# Reshaping a nanobody against LYR motif-containing protein 2

The target is LYR motif-containing protein 2 from Neoptera, possibly one domain of it: MSSKLPKSTLNFRQFLLRAEVLGLYKTFLRTAKEIPDESSRKEMIDWIRSEFKHNKHLSDETSIKMMIQYGQRSLKEVESSVSLIK

The starting nanobody, numbered sequentially rather than by an antibody scheme: QVQLQESGGGLVQAGGSLRLSCAASGTLDDYHVTGWYRQAPGKEREFVATITAYGVTYYADSVKGRFTISRDNAKNTVYLQMNSLKPEDTAVYYCAVFHILSLTDDNDYAYWGQGTQVTVSS

Computed backbone of the complex, before any changes:
């Protein structure tokens, strides 16, 4: 069944989007820490931190949504690579 | 297309506990947020708690510290552990799923369950 969300949920939509970015960041770091090669692991972690630092102040919802989509696609690629190494 | 089924409601004394379950049929991708909402007679449906796809939780102030939302991905189920229940927690509790990337002022729809009654006696 489908119907409208309460207005209170719409009012904190941007908070939920930012919470999703934070969760993605934490998941990305956790996955990167499983990379066995130290040099590759450090490069990936540094890259992740740099990307999220540059984007943490985004206030435009479209930009935040695009970051989530890009970040999730990148995470799936890393997850696949880590799985193959094991 | 997602179908949701709540369970676990019932009658409980003030100070007691209940655990609600929201089982989803169908596939949820990494963009879906699951939330619990409640509606008391004569009142509008209000937010209780959410859990995002990556496990970040958020609670209404009125339940913070007493309720805990969690997810079991293997069972495709979200739970609401309700402790220290008060008579003002009496309501029909609904779970809802919505796609965070699609949610806008003009597209504010969610999939809802049928609801489960929680009654807290004083």
């Amino acid at each position: 069944m489908s119907s409208k969300l309460p207005k209170s949920t719409l009012n904190f939509r941007q908070f939920l989007l930012r919470a999703e970015v934070l969760g993605l960041y934490k998941t990305f770091l956790r996955t990167a820490k499983e990379i066995p090669d130290e040099s590759s692991r450090k490069e990936m972690i540094d890259w992740i931190r740099s990307e999220f630092k540059h984007n943490k102040h985004l206030s435009d919802e479209t930009s935040i949504k695009m970051m989530i989509q890009y970040g999730q696609r990148s995470l799936k690629e890393v997850e696949s690579s880590v799985s193959l190494i094991k | 297309q997602v179908q949701l089924q709540e369970s676990g409601g019932g009658l409980v004394q003030a100070g007691g506990s209940l655990r609600l379950s929201c089982a989803a049929s169908g596939t949820l991708d990494d963009y879906h947020v699951t939330g619990w909402y409640r509606q008391a007679p004569g009142k509008e449906r209000e937010f209780v708690a959410t859990i995002t796809a990556y496990g970040v939780t958020y609670y209404a102030d009125s339940v913070k510290g007493r309720f805990t939302i969690s997810r079991d991905n293997a069972k495709n189920t979200v739970y609401l552990q309700m402790n220290s229940l008060k008579p003002e927690d009496t309501a029909v509790y609904y779970c809802a799923v919505f796609h965070i990337l699609s949610l806008t002022d003009d597209n504010d729809y969610a999939y809802w369950g049928q609801g489960t009654q929680v009654t807290v006696s004083s």

Every structure and outcome here reflects a computer model's view of the interface, not a laboratory measurement.

## Step 1

Q: What happens when the binder changes Y to L at position 58 in CDR2 and D to E at position 108 in CDR3?

A: Predicted affinity is about the same, so the starting design remains the baseline. Y58 rests against target F12 and F15, while D108 touches target K4 and L10 and pairs backbones with L5. The variant cannot be placed reliably, leaving its contacts uncertain.

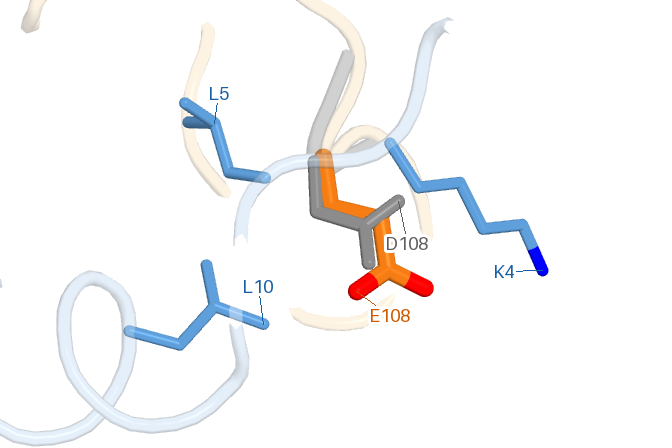
D to E at position 108 near target K4, L5 and L10, with the old side chain gray, the new one orange and target residues blue. Here and below, any dashes link polar atoms that lie close in one sampled model; some don't hold up in repeat predictions, and the text doesn't count them.

## Step 2

Q: What about Y to F at position 58, with A to Y at position 110 in CDR3?

A: The modelled interaction gets weaker, and neither substitution stays. A110 lies against target L5 and forms a backbone hydrogen bond with S3. Tyrosine might crowd that close approach, but with paired substitutions and no dependable structure, the cause is unsettled.

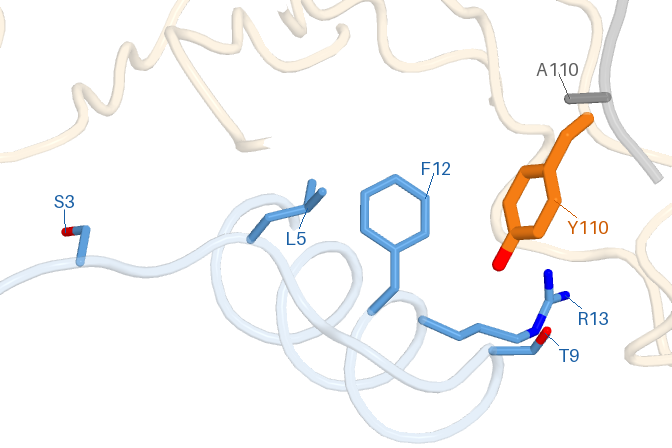
A to Y at position 110, with target S3, L5, T9, F12 and R13.

## Step 3

Q: How does the binder respond to T to K at position 52 in CDR2 and T to D at position 104 in CDR3?

A: Predicted affinity decreases, so the baseline stands. T52 hydrogen-bonds to target E20, whereas T104 only grazes target L10, R13 and K65. Lysine complements glutamate in charge but may be too long here; the model offers no reliable arrangement to check.

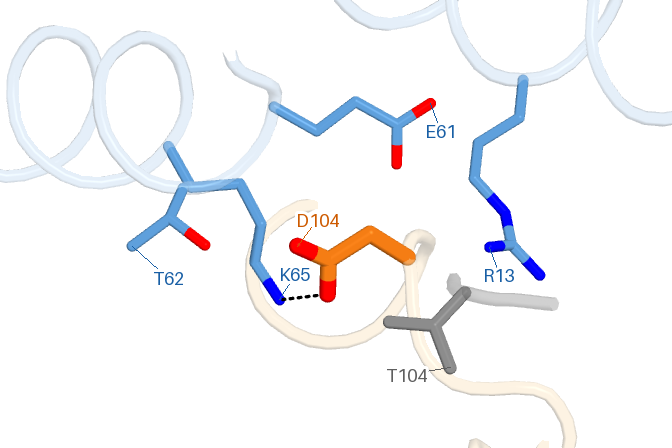
T to D at position 104, with target R13, E61, T62 and K65.

## Step 4

Q: What does Y to K at position 58 do alone?

A: It is predicted to strengthen binding, and K58 enters the baseline. Lysine keeps tyrosine's contacts with target F12 and F15, plausibly because its hydrocarbon stem and positive tip both suit aromatic rings. Elsewhere, binder V33, T50 and I100 gain contacts with target L16, F12 and E20, respectively, while binder D30 loses target Q72 and binder Y31 loses target Q69.

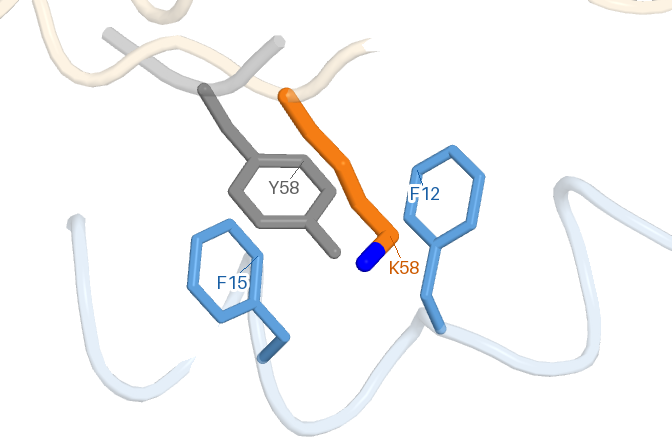
Y to K at position 58, beside target F12 and F15.

## Step 5

Q: In CDR1, what follows from Y to N at position 31?

A: Predicted affinity increases, and N31 is kept. Y31 leans on target I68 and Q72 and hydrogen-bonds to Q72; asparagine retains only the bond. Binder Y54 also gains a hydrogen bond to Q72, although binder V33 and W112 lose touch with target L16 and S2, respectively. A smaller polar residue may let the groups around Q72 align better.

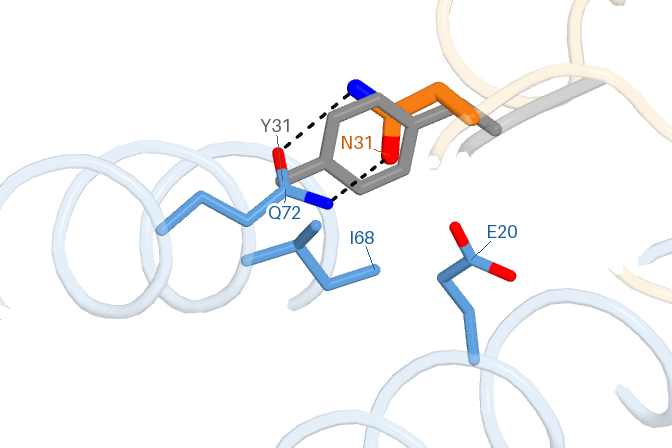
Y to N at position 31, with target E20, I68 and Q72.

## Step 6

Q: How does T to D at position 104 fare by itself?

A: The predicted effect is neutral, and T104 stays. Like threonine, aspartate merely brushes target L10, R13 and K65, forming no salt bridge with its positive neighbors. This points toward K52 as the problem in step 3, though the baseline has since changed.

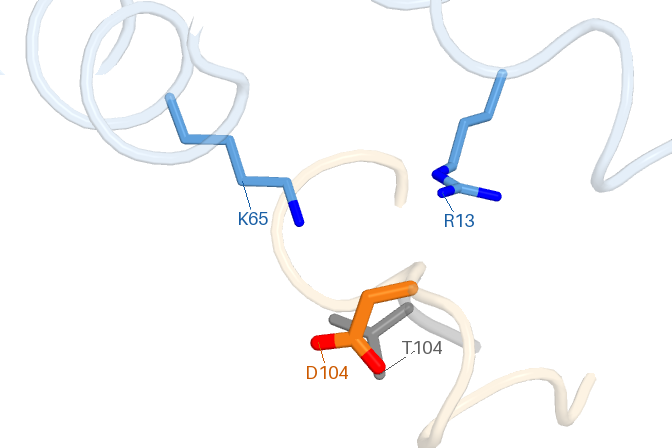
T to D at position 104, near target R13 and K65.

## Step 7

Q: What is the effect of Y to R at position 54 in CDR2?

A: Predicted affinity holds level, so Y54 remains. Both side chains lie along target E20, G23 and L24. Arginine adds a salt bridge to E20 and hydrogen-bonds to T27 instead of packing against it, but gives up the bond to Q72. Binder V56 also reaches target F15. The gains and losses may simply cancel.

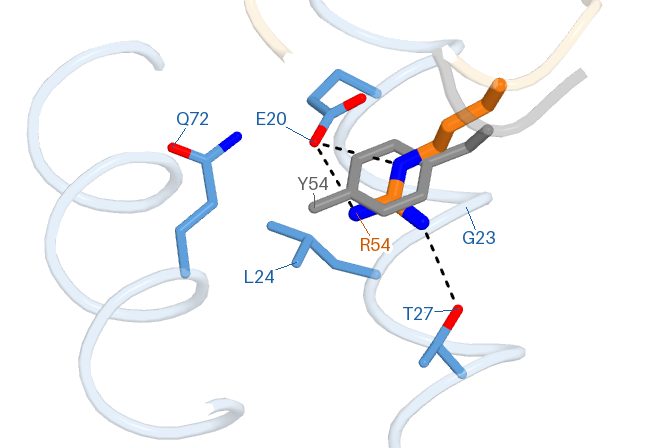
Y to R at position 54, with target E20, G23, L24, T27 and Q72.

## Step 8

Q: What comes of T to S at position 50 in CDR2 plus L to A at position 103 in CDR3?

A: The modelled interaction gets much weaker, and both are dropped. Position 50 makes little contact either way. L103 nestles against target L5, L10 and R13 and bonds through its backbone to K65, whereas alanine scarcely reaches K65. Contacts shift elsewhere too, with binder Y37 losing its hydrogen bond to target T9. Loss of a hydrophobic anchor is the likely cause, though it is not isolated.

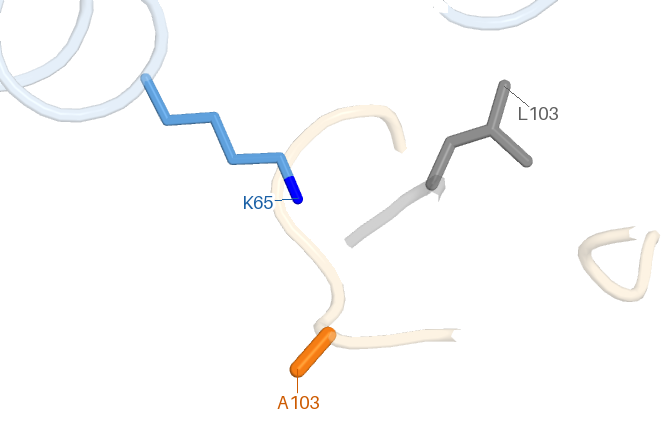
L to A at position 103 near target K65, with the old binder laid onto the new pose.

## Step 9

Q: Does T to S at position 104 change anything?

A: Predicted binding is essentially unchanged, and the baseline stays. Serine skims target L10, R13 and K65 as threonine does, so the lost methyl group seems to matter little. Binder W112 regains contact with target S2 without evident benefit.

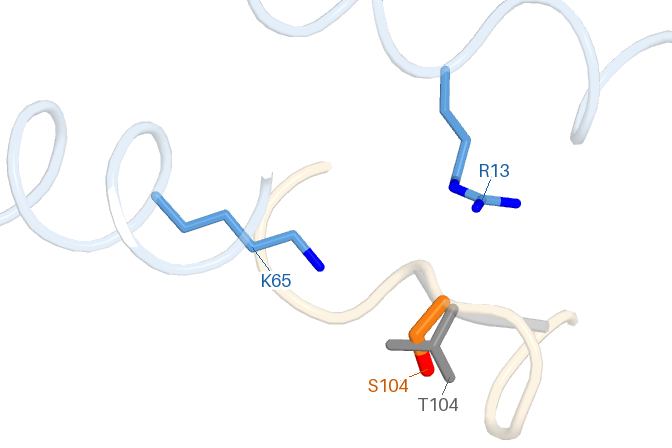
T to S at position 104, near target R13 and K65.

## Step 10

Q: What about L to M at position 101 in CDR3?

A: The modelled interaction is about as strong as before, and L101 is retained. Methionine preserves the packing against target K65, I68 and Q69 and the backbone hydrogen bond to K65. Either nonpolar side chain appears to fit this helical surface.

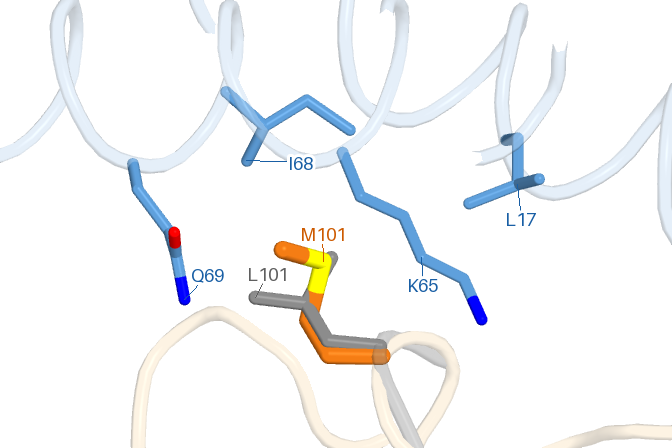
L to M at position 101, with target L17, K65, I68 and Q69.

## Step 11

Q: How do N to F at position 31 and I to L at position 100 in CDR3 fare together?

A: The predicted effect is negative, so neither is kept. Leucine meets the same target residues as isoleucine: L16, L17 and E20. Phenylalanine lies against target I68 and Q72, but the hydrogen bonds from binder positions 31 and 54 to Q72 disappear. That loss may outweigh binder D30's new hydrogen bond to Q72 and salt bridge to target K76, although L100 could also contribute.

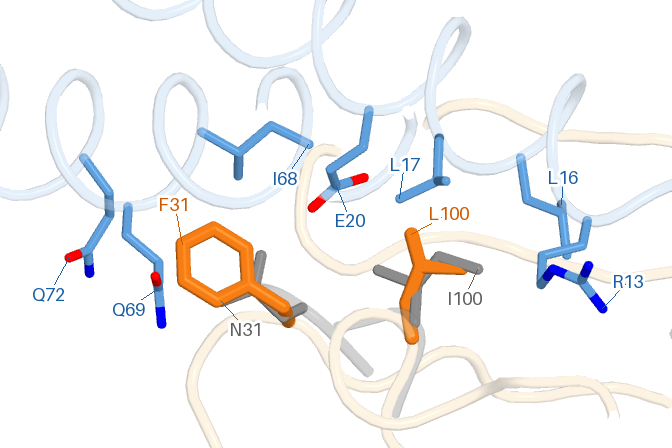
I to L at position 100 and N to F at position 31, with target L16, L17, E20, I68 and Q72.

## Step 12

Q: Within CDR2, what do A to G at position 53 and V to I at position 56 bring?

A: The design is more likely to bind, by the model, and both join the baseline. A53 has no steady contact, while glycine just reaches target E20. Isoleucine sits on target A19 as valine does, and binder Y37 loses contact with target L5. These contacts do not explain the gain; a freer backbone or fuller cover of A19 might.

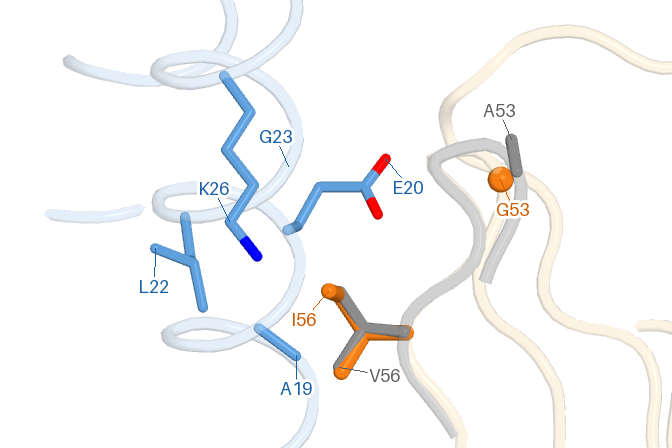
V to I at position 56 and A to G at position 53, with target A19, E20, L22 and G23.

## Step 13

Q: What happens with L to I at position 101 and L to G at position 103?

A: The pair is predicted to weaken binding, so both leucines stay. Isoleucine still meets target K65, I68 and Q69, but glycine gives up target L5, L10 and R13, and neither position keeps its backbone bond to K65. Binder F98 and D108 also lose packing. As in step 8, shrinking residue 103 is a plausible but unisolated cause.

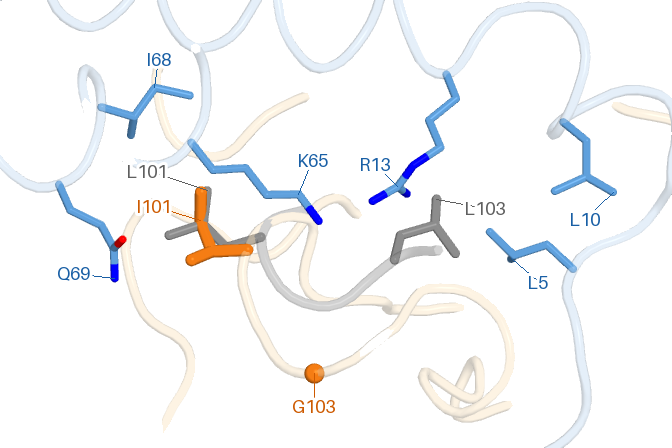
L to I at position 101 and L to G at position 103, with target L5, L10, R13, K65, I68 and Q69.

## Step 14

Q: On the present baseline, what does T to S at position 104 do?

A: Predicted affinity again stays about level, and threonine remains. Both residues sit at the fringe of target L10, R13 and K65, consistent with a position that contributes little directly.

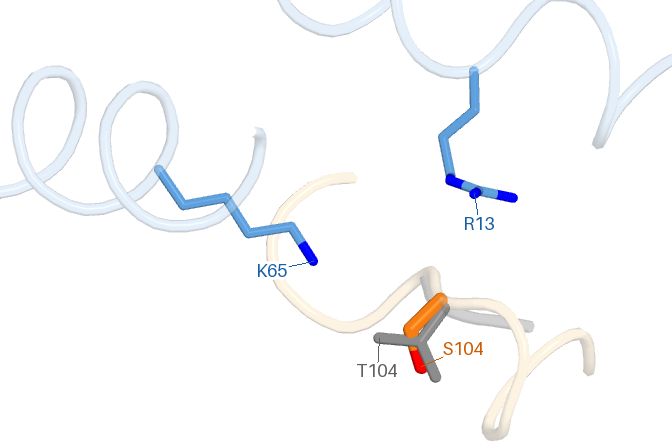
T to S at position 104, beside target R13 and K65.

## Step 15

Q: Further along CDR3, what follows from Y to Q at position 109?

A: The model finds binding about equally likely, so the baseline keeps Y109. Glutamine maintains contact with target S3 and K4 and adds a hydrogen bond to S2. Near a chain end, where water probably competes, such a bond may be worth little.

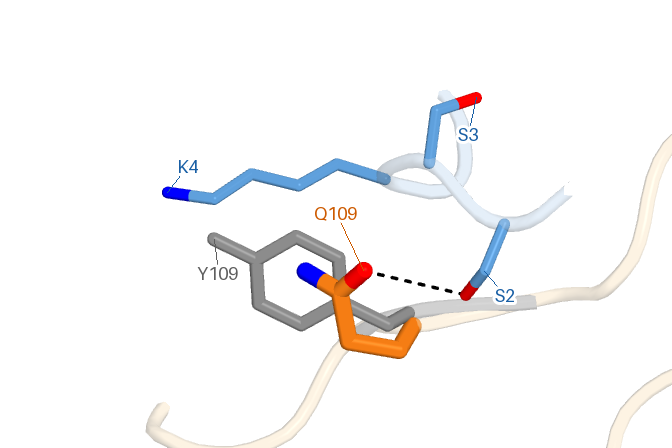
Y to Q at position 109, with target S2, S3 and K4.

## Step 16

Q: What results from combining T to S at position 104, D to P at position 105 and Y to H at position 109?

A: The modelled interaction gets stronger, and all three are carried forward. S104 remains peripheral, and H109 keeps tyrosine's contacts with target S3 and K4. Proline replaces aspartate's salt bridge to target R13 with packing against that residue. Target L5 regains binder Y37 but loses binder L103. Proline may steady CDR3, yet no substitution can take sole credit.

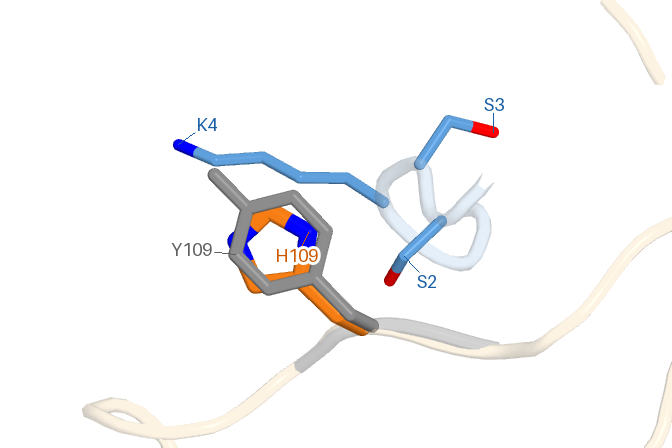
Y to H at position 109, with target S2, S3 and K4.

## Step 17

Q: What about T to E at position 57 in CDR2, L to S at position 101 and S to K at position 104?

A: Predicted affinity decreases sharply, and the baseline is kept. T57 and S104 make only glancing contacts, while L101 lies against target K65, I68 and Q69. Serine may forfeit that packing, and lysine may be repelled by target R13 and K65. Without a trustworthy structure for the variant, both ideas remain conjecture.

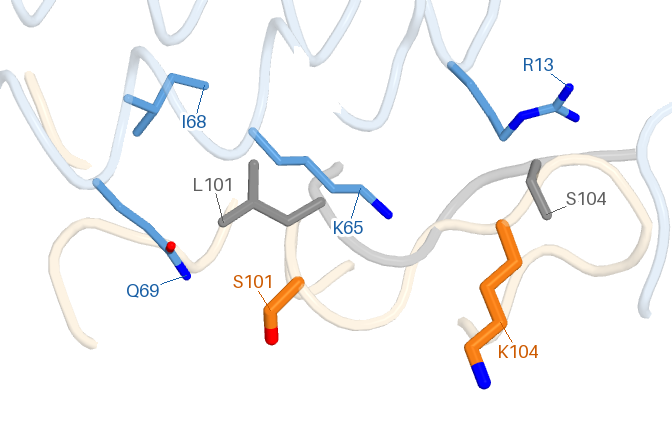
L to S at position 101 and S to K at position 104, with target R13, K65, I68 and Q69.

## What this target wants from a binder

The best design comes from step 16, with a confidently modelled interface and much stronger predicted binding than the start. It carries N31, G53, I56, K58, S104, P105 and H109: QVQLQESGGGLVQAGGSLRLSCAASGTLDDNHVTGWYRQAPGKEREFVATITGYGITKYADSVKGRFTISRDNAKNTVYLQMNSLKPEDTAVYYCAVFHILSLSPDNDHAYWGQGTQVTVSS

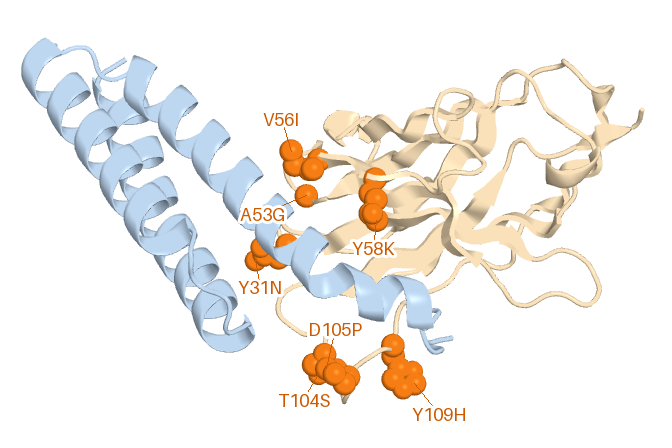
The final complex, with the target pale blue, the binder pale orange and side chains that differ from the start as orange spheres.

The predictions favor nonpolar side chains against the target's helices: binder F98 and I100 on L16, leucine or methionine at 101 on K65, I68 and Q69, and L103 on L10 and R13. Binder F47 and K58 meet target F12, and binder I56 covers target A19.

Around these, they favor hydrogen bonds from binder N31 and Y54 to target Q72, from binder Y37 to target T9, and from the backbone at 101 and 103 to target K65. Binder D108, A110 and W112 hold the target's N-terminal loop, partly through backbone pairing. Position 104 accepts small polar residues, and 109 accepts several side chains capable of hydrogen bonding.

Judging from combined substitutions, the predictions disfavor shrinking 101 or 103, large aromatics at 31 or 110, and lysine at 52 or possibly 104. Overall, they favor preserving the nonpolar anchors and their neighboring hydrogen bonds over adding salt bridges.